Mutations in a nanobody modelled against a Flavobacterium protein

The target was a nuclear transport factor 2 family protein from Flavobacterium.

Target sequence: MTPSEKIIHQLYTSIANGAISEMESCYSPNVKFHDPIFGTLKGMEVPKMWKMLIEKSKENLAIEYTIIKSNTYKGTAQWTAIYTFGKNKRQIKNIIKSEFHFKDGLIIKQNDDFNIWNWAKQAFGFSGFLFGWTGYMQKKIHDKAKFSLKNYKEAV

Starting nanobody, numbered sequentially along the chain: EVQLAESGGGLVEPGGSLRLSCAASGRTFDIVVMGWGRQAPGKQRELVATILGDGTTAYVDSVKGRFTISRDNAKNTVYLQMNSLKPEDTAVYYCNAIDLSDNLDITDSWGQGTQVTVSS

Co-folded model of the target and the binder:
């Protein structure tokens, strides 16, 4: 396993297992992250986001992944997050493609991409099918995710 | 918890009109979808009309042109104007709201319902 492949492996396994220190050690302090829900996050916001998501999942998170390609400078992987969501305990199966850039053995850039409408169908049910493609719904999801992250109190 | 209170049901002749209203109260964060479903005797509940906070609407085909949904975001209240009522519109009508919390929890709530009867 190459150094870049080890970092990708450590990231996904640490998130799945709730191993916070191992997750944090994957990232550069100057990392830039993007996904369809949170938008752009920088630096310490990135491990903070993962801490919040791990805590919120409460042992109901399963991760499967495949490393597609990597070299010293970049890598790609596909991963599936399986969890229950919301008060109605709706099952989410989210398929994400991640693009990584590496510097000095650390992730300096990560772009996650997935179908926000498909996510919204699962999260909101039929209303997500009808409206999950709309700018209104996607902006509401984004604004609430950012607000939740801003107000998340990290454990010691 | 979101609490929904419907009103405006009743008995009406075919071709008549009714206006349903529903207010959401209790602990709410952001009600992103409101709507109406109905359940006729011996049938499954069906969604009839929905409306987003920005005014975007959707209707089932059987009510298009006859029913109009609207909402008052300041009062978290949704309305259903029902015109040209038909006997097949007879059902218990239920208010629906989807609340999106600040931590992305979604609550899908339904009211206790109001009877609409269209007698021939």
């Amino acid at each position: 396993m190459t150094p870049s492949e080890k970092i990708i492996h450590q990231l996904y396994t640490s998130i799945a297992n709730g191993a916070i220190s191992e997750m944090e050690s994957c990232y550069s302090p100057n990392v830039k992250f993007h996904d369809p829900i949170f938008g752009t996050l920088k630096g310490m916001e990135v491990p903070k986001m993962w801490k919040m998501l791990i805590e919120k999942s409460k042992e109901n998170l399963a991760i499967e992944y495949t490393i597609i390609k990597s070299n010293t400078y970049k890598g790609t992987a596909q991963w599936t997050a399986i969890y229950t969501f919301g008060k109605n305990k709706r099952q989410i199966k989210n398929i994400i493609k991640s693009e990584f850039h590496f510097k000095d053995g650390l992730i300096i850039k990560q772009n996650d991409d997935f179908n926000i409408w498909n996510w919204a169908k699962q999260a909101f049910g039929f209303s997500g099918f009808l409206f999950g493609w709309t700018g209104y719904m996607q902006k509401k999801i984004h604004d609430k995710a950012k607000f939740s992250l801003k107000n998340y109190k990290e454990a010691v | 918890e979101v609490q929904l209170a419907e009103s405006g049901g009743g008995l009406v002749e075919p071709g008549g009109s009714l206006r349903l209203s529903c207010a959401a109260s209790g602990r709410t964060f952001d009600i992103v979808v409101m709507g109406w479903g109905r359940q006729a005797p011996g049938k499954q509940r069906e969604l009839v009309a929905t409306i987003l906070g920005d005014g975007t609407t959707a209707y089932v085909d059987s009510v298009k042109g006859r029913f109009t949904i609207s909402r008052d975001n300041a009062k978290n209240t949704v309305y259903l104007q029902m015109n040209s009522l038909k006997p097949e519109d007879t059902a218990v009508y239920y208010c629906n709201a989807i609340d999106l919390s600040d931590n992305l929890d979604i609550t899908d709530s339904w009211g206790q319902g109001t009877q609409v009867t269209v007698s021939s």

All structures and binding outcomes described here were computed, and none was measured.

The first candidate combined p.Phe29Leu in CDR1 with p.Leu52Asp in CDR2 and was predicted to be harmless but no improvement, so the starting design remained the baseline. Binder position 29 had no consistent target contact with either side chain. Leu52 had rested against target Phe131 and Tyr136, whereas Asp52 kept Tyr136 and formed a hydrogen bond with target Thr134. That bond may have offset the lost nonpolar contact, although contacts also shifted elsewhere.

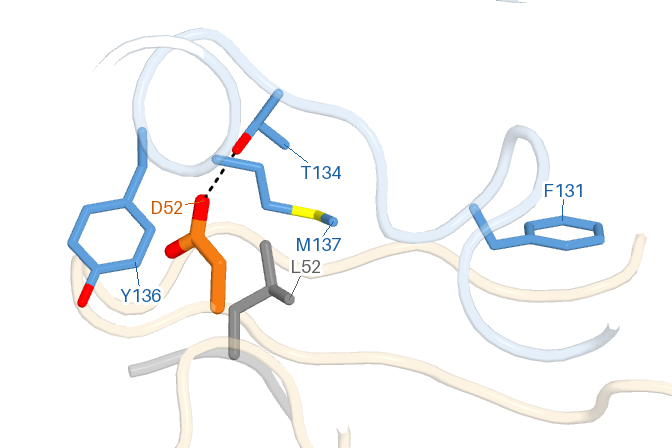
The p.Leu52Asp site, with the old side chain in gray, the new one in orange, and target Phe131, Thr134, Tyr136 and Met137 in blue. The close-ups each come from a single predicted structure, whose polar contacts are dashed; the discussion ignores those that don't recur across predictions.

In CDR3, p.Asn103Tyr gave a predicted gain and entered the baseline. Both asparagine and tyrosine made a backbone hydrogen bond to target Lys56. Such a bond can survive a change of side chain, and the unchanged contact did not explain the improvement.

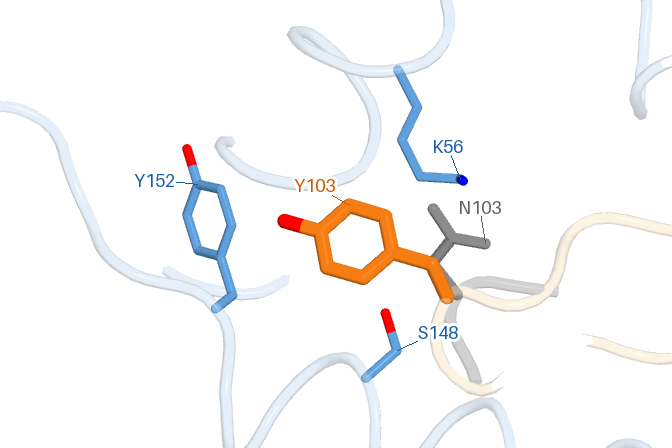
The p.Asn103Tyr site with target Lys56, Ser148 and Tyr152.

For p.Thr56Arg in CDR2 together with p.Asp102Asn in CDR3, the predicted effect was positive, and both were carried forward. The longer Arg56 retained threonine's contact with target Phe131 and also reached Thr134, which binder Leu52 now touched as well. Asn102 stayed against target Phe147 but, being neutral, gave up the salt bridge to Lys144. Wider coverage around Thr134 may have helped, but neither mutation could be credited alone.

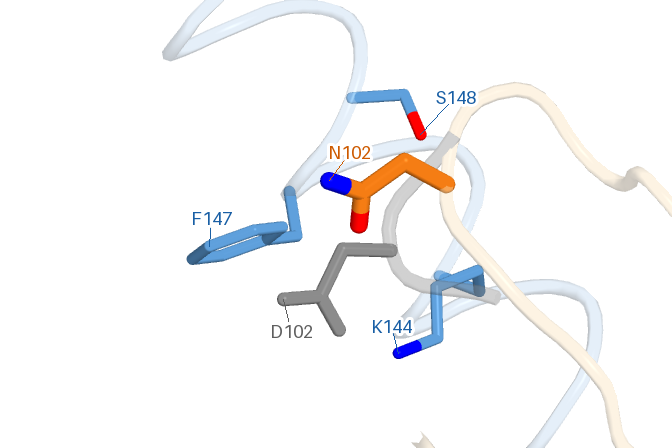
The p.Asp102Asn site with target Lys144, Phe147 and Ser148.

The CDR3 mutation p.Asp108Arg produced a large predicted loss and was discarded. Asp108 had formed a salt bridge with target Arg90, while Arg108 only grazed target Asn88. Reversing the charge probably replaced an attraction with a repulsion. The salt bridge between binder Asp30 and target Lys140 disappeared too.

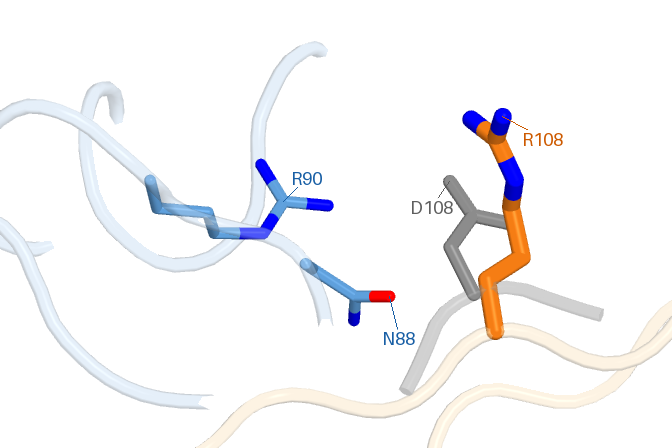
The p.Asp108Arg site with target Asn88 and Arg90.

A candidate carrying p.Asp54Tyr and the reversion p.Arg56Thr, both in CDR2, was predicted to be very harmful and was dropped. Tyr54 lay against target Tyr136, as aspartate had, and Thr56 kept target Phe131. However, target Thr134 lost its contacts with binder positions 56 and 52, and binder Asp30 parted from target Lys140. This comparison could not divide the damage between the mutations.

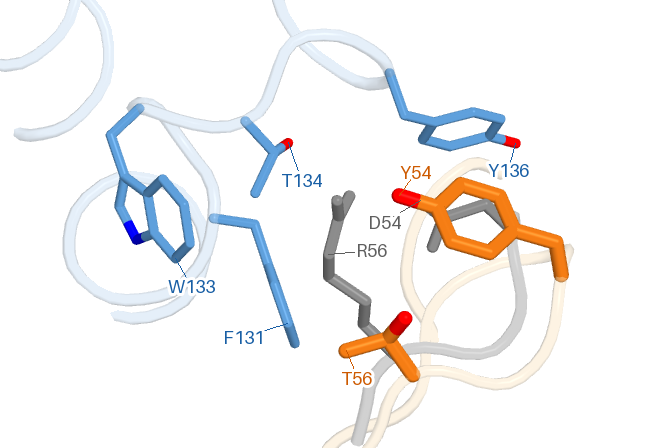
The p.Arg56Thr and p.Asp54Tyr sites with target Phe131, Trp133, Thr134 and Tyr136.

Pairing p.Ala58Asp in CDR2 with p.Ser101Asn in CDR3 had a negative predicted effect, leaving the baseline unchanged. Ala58 had touched target Leu130, whereas Asp58 met target Phe131, which lost its contact with binder Arg56. Position 101 only brushed target Lys144 before and after. A carboxylate is costly to remove from water, so placing it against nonpolar side chains was a plausible cause, though it was not tested alone.

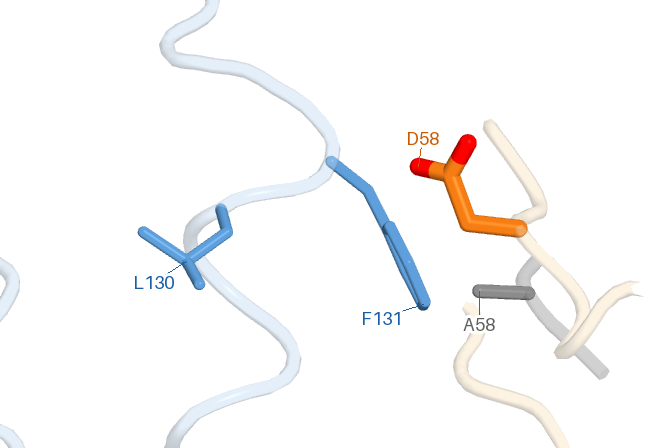
The p.Ala58Asp site with target Leu130 and Phe131.

The CDR3 mutations p.Leu100Asp and p.Tyr103Gln together caused a large predicted loss and were not kept. In the baseline, Leu100 sat against target Phe124, Lys140 and Lys144, while Tyr103 by then only skimmed target Lys56, Ser148 and Asn151. The candidate could not be placed reliably on the target, so its contacts were unknown. Leucine may have suited the aromatic ring and the hydrocarbon stems of the lysines better than aspartate, but the change at 103 could also have contributed.

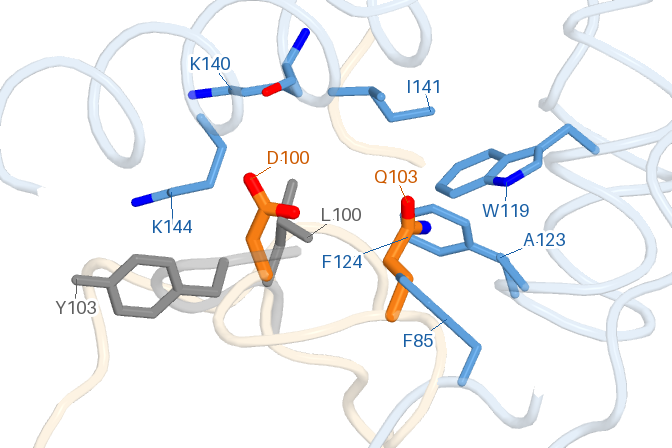
The p.Tyr103Gln and p.Leu100Asp candidate laid onto the baseline's pose, with target residues including Phe124, Lys140 and Lys144.

With p.Leu52Met in CDR2, the predicted effect was strongly negative, and leucine stayed. Methionine preserved the contacts with target Phe131, Thr134 and Tyr136 and added Met137. These contacts did not account for the loss, and touching more of the target was no guarantee of a better design.

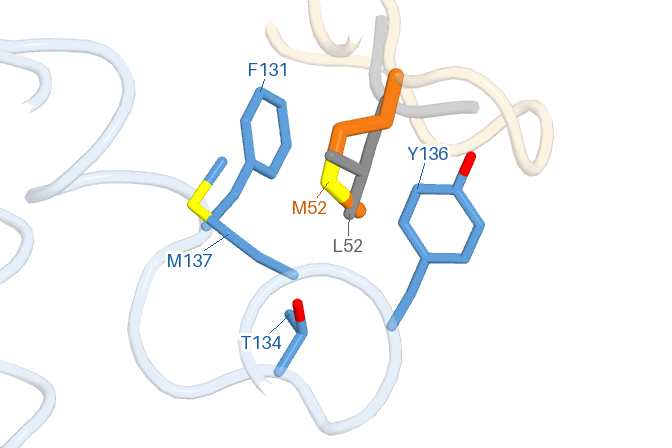
The p.Leu52Met site with target Phe131, Thr134, Tyr136 and Met137.

The CDR3 mutation p.Ile106Gln was predicted to be harmful and was set aside. Ile106 had occupied a nonpolar patch formed by target Phe85, Ala123 and Phe124. Glutamine kept only Phe124 and donated a hydrogen bond to its backbone, while binder Ile98 lost contact with that residue. The polar bond apparently did not repay the lost hydrophobic packing.

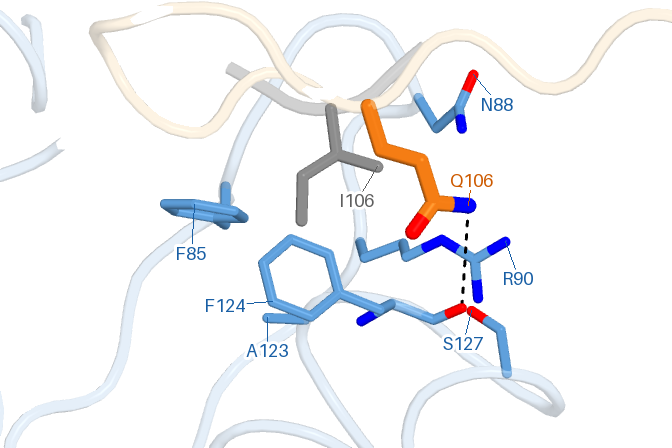
The p.Ile106Gln site with target residues including Phe85, Ala123 and Phe124.

Introducing p.Gly53Phe into CDR2 led to a large predicted loss, so glycine was retained. Gly53 had made only glancing contact with target Tyr136, and the candidate yielded no dependable model of the complex. A bulky ring may not have fitted there, or the loop may have needed a backbone shape that glycine adopts more readily.

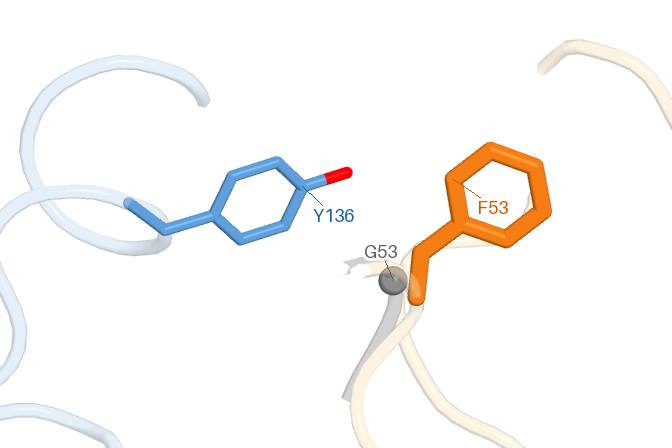
The p.Gly53Phe site with target Tyr136.

Tested alone, p.Asp54Tyr was predicted to be very harmful and was rejected. Asp54 had lain against target Tyr136, but with tyrosine the binder's position became uncertain. This mutation was therefore sufficient for a large loss even with Arg56 present. The CDR2 loop may have favored a small or acidic residue here over a large aromatic one.

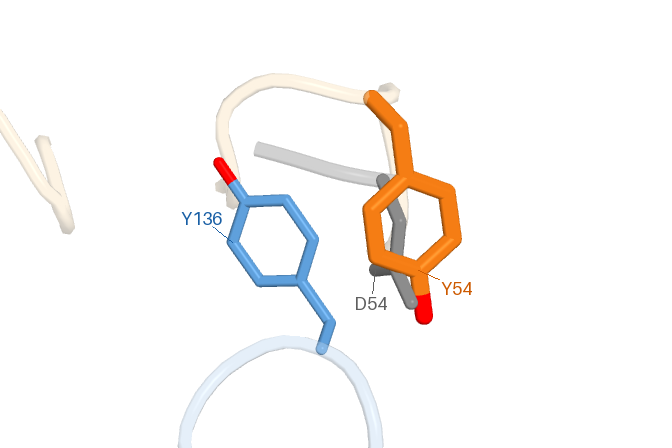
The p.Asp54Tyr site with target Tyr136.

Back in CDR3, p.Ile106Asp gave a predicted loss and was not adopted. Where isoleucine had fitted against target Phe85, Ala123 and Phe124, aspartate made only marginal contact with Phe85, Gly86 and Phe124. Neighboring contacts rearranged, including a new backbone hydrogen bond between binder Leu104 and target Gly86. Together with the glutamine result, this suggested that the patch needed a hydrophobic partner.

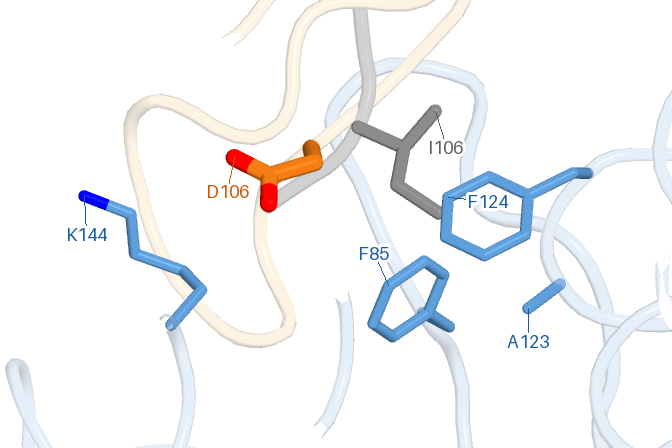
The p.Ile106Asp site with target Phe85, Ala123, Phe124 and Lys144.

The predicted effect of p.Asp30Val in CDR1 was strongly negative, and the baseline stood. Asp30 had rested against target Lys140 and formed a salt bridge with it, whereas the valine candidate had no reliable bound arrangement. Valine cannot pair with a lysine's charge, so removal of the salt bridge was a likely cause.

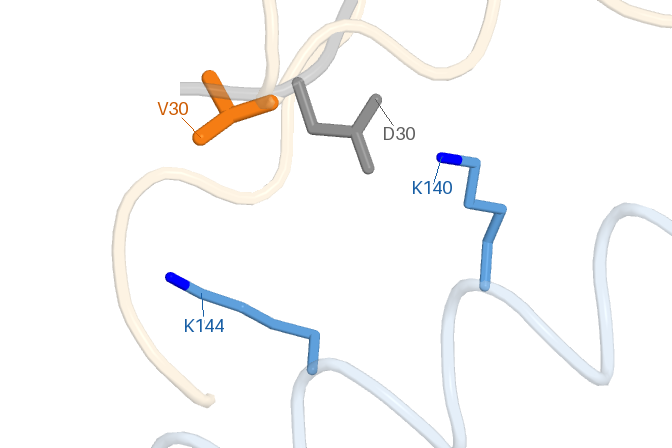
The p.Asp30Val site with target Lys140 and Lys144.

The candidate with p.Leu104Ser in CDR3 was predicted to be harmful and went no further. Leu104 had nestled among target Phe85, Ile141, Lys144 and Ala145. Serine lost this packing and made a backbone-to-backbone hydrogen bond with target Gly86. Binder Tyr103 picked up target Ile37, Phe85 and Ala145, but apparently could not make up for the missing leucine side chain.

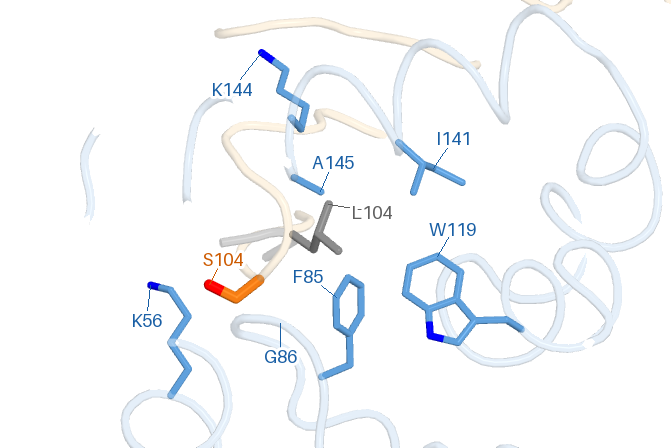
The p.Leu104Ser site with target residues including Phe85, Gly86, Ile141 and Ala145.

Combining p.Val33Leu in CDR1 with p.Ile51Val in CDR2 brought a predicted loss, and neither was retained. Val33 had contacted target Ser127 and Phe131, while Leu33 kept only Phe131. Position 51 lost its faint contact with Phe131, and binder Arg56, Ala58 and Ile98 separated from target Phe131, Leu130 and Phe124, respectively. These small changes in size may have disturbed the surrounding fit, though their separate effects were unresolved.

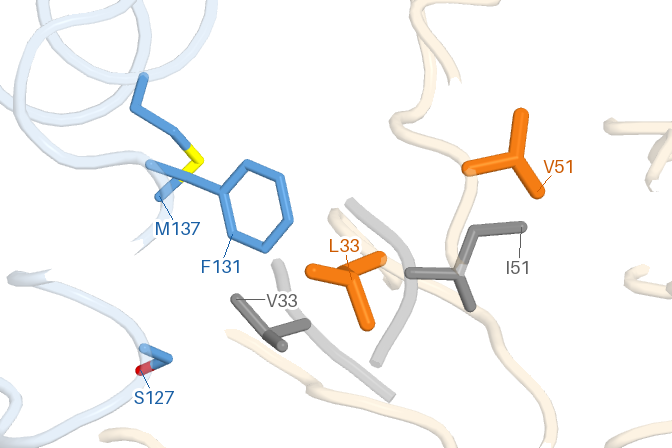
The p.Val33Leu and p.Ile51Val sites with target Ser127, Phe131 and Met137.

For p.Arg56Lys in CDR2 with p.Asp108Phe in CDR3, the predicted loss was large, and both were discarded. Arg56 had contacted target Phe131 and Thr134, and Asp108 had paired with target Arg90. The new complex was too uncertain to assign contacts. Lysine conserved the charge at 56, whereas phenylalanine removed it at 108. Loss of that salt bridge would fit the p.Asp108Arg result, although a cost from lysine could not be excluded.

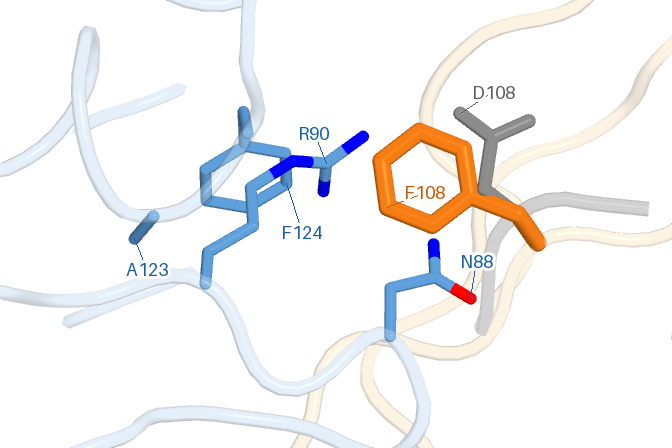
The p.Asp108Phe site, with the candidate laid onto the baseline's pose, and target Asn88, Arg90, Ala123 and Phe124.

The CDR2 mutation p.Ala58Phe was predicted to be helpful and joined the baseline. Phenylalanine kept alanine's contact with target Leu130 and extended to target Phe126, while binder Asp105 lost contact with target Lys87. The larger ring probably covered more of this hydrophobic helical surface, a reading consistent with the loss seen in the candidate carrying aspartate here.

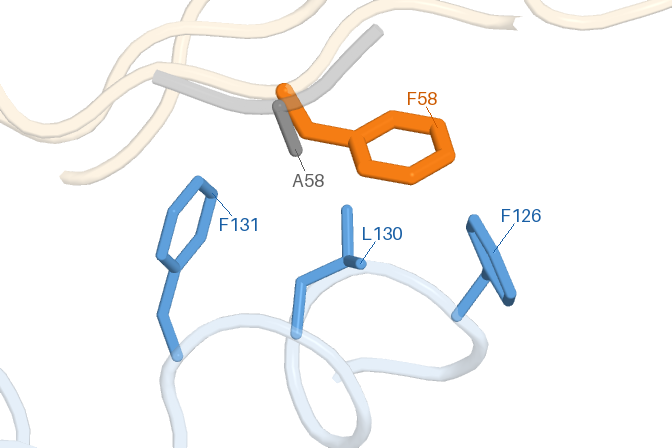
The p.Ala58Phe site with target Phe126, Leu130 and Phe131.

The best design overall carried p.Thr56Arg, p.Ala58Phe, p.Asp102Asn and p.Asn103Tyr. It showed a large predicted gain over the starting nanobody, and its interface was modelled with confidence.

Final sequence: EVQLAESGGGLVEPGGSLRLSCAASGRTFDIVVMGWGRQAPGKQRELVATILGDGRTFYVDSVKGRFTISRDNAKNTVYLQMNSLKPEDTAVYYCNAIDLSNYLDITDSWGQGTQVTVSS

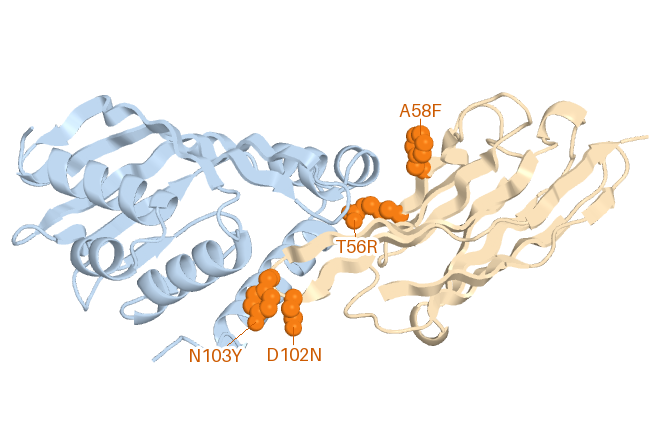
The whole final complex, with the target in pale blue, the binder in pale orange and side chains that differ from the start as orange spheres.

Overall, the predictions favored a binder that covered the target's nonpolar surfaces and paired acidic residues with particular basic ones. In CDR3, they favored aliphatic side chains at Ile106, against target Phe85, Ala123 and Phe124, and at Leu104, against target Ile141, Lys144 and Ala145. Binder Leu100 probably belonged to this group, although it was changed only alongside another residue. Aromatic side chains were favored at binder position 58, beside target Phe126 and Leu130, and at 103, where tyrosine met target Met52, Lys56, Ser148 and Tyr152 in the final model. Aspartates were preferred at binder positions 30 and 108, opposite target Lys140 and Arg90. The salt bridge from binder position 102 was dispensable, at least when Asn102 came with Arg56.

The predictions disfavored removing the negative charge at binder position 30 or 108, putting polar residues at 104 or 106 even when they gained a hydrogen bond, and introducing methionine at 52 or aromatic bulk at 53 or 54. Evidence from paired mutations also argued, less firmly, against aspartate at 58 or 100 and against resizing binder Val33 and Ile51 together.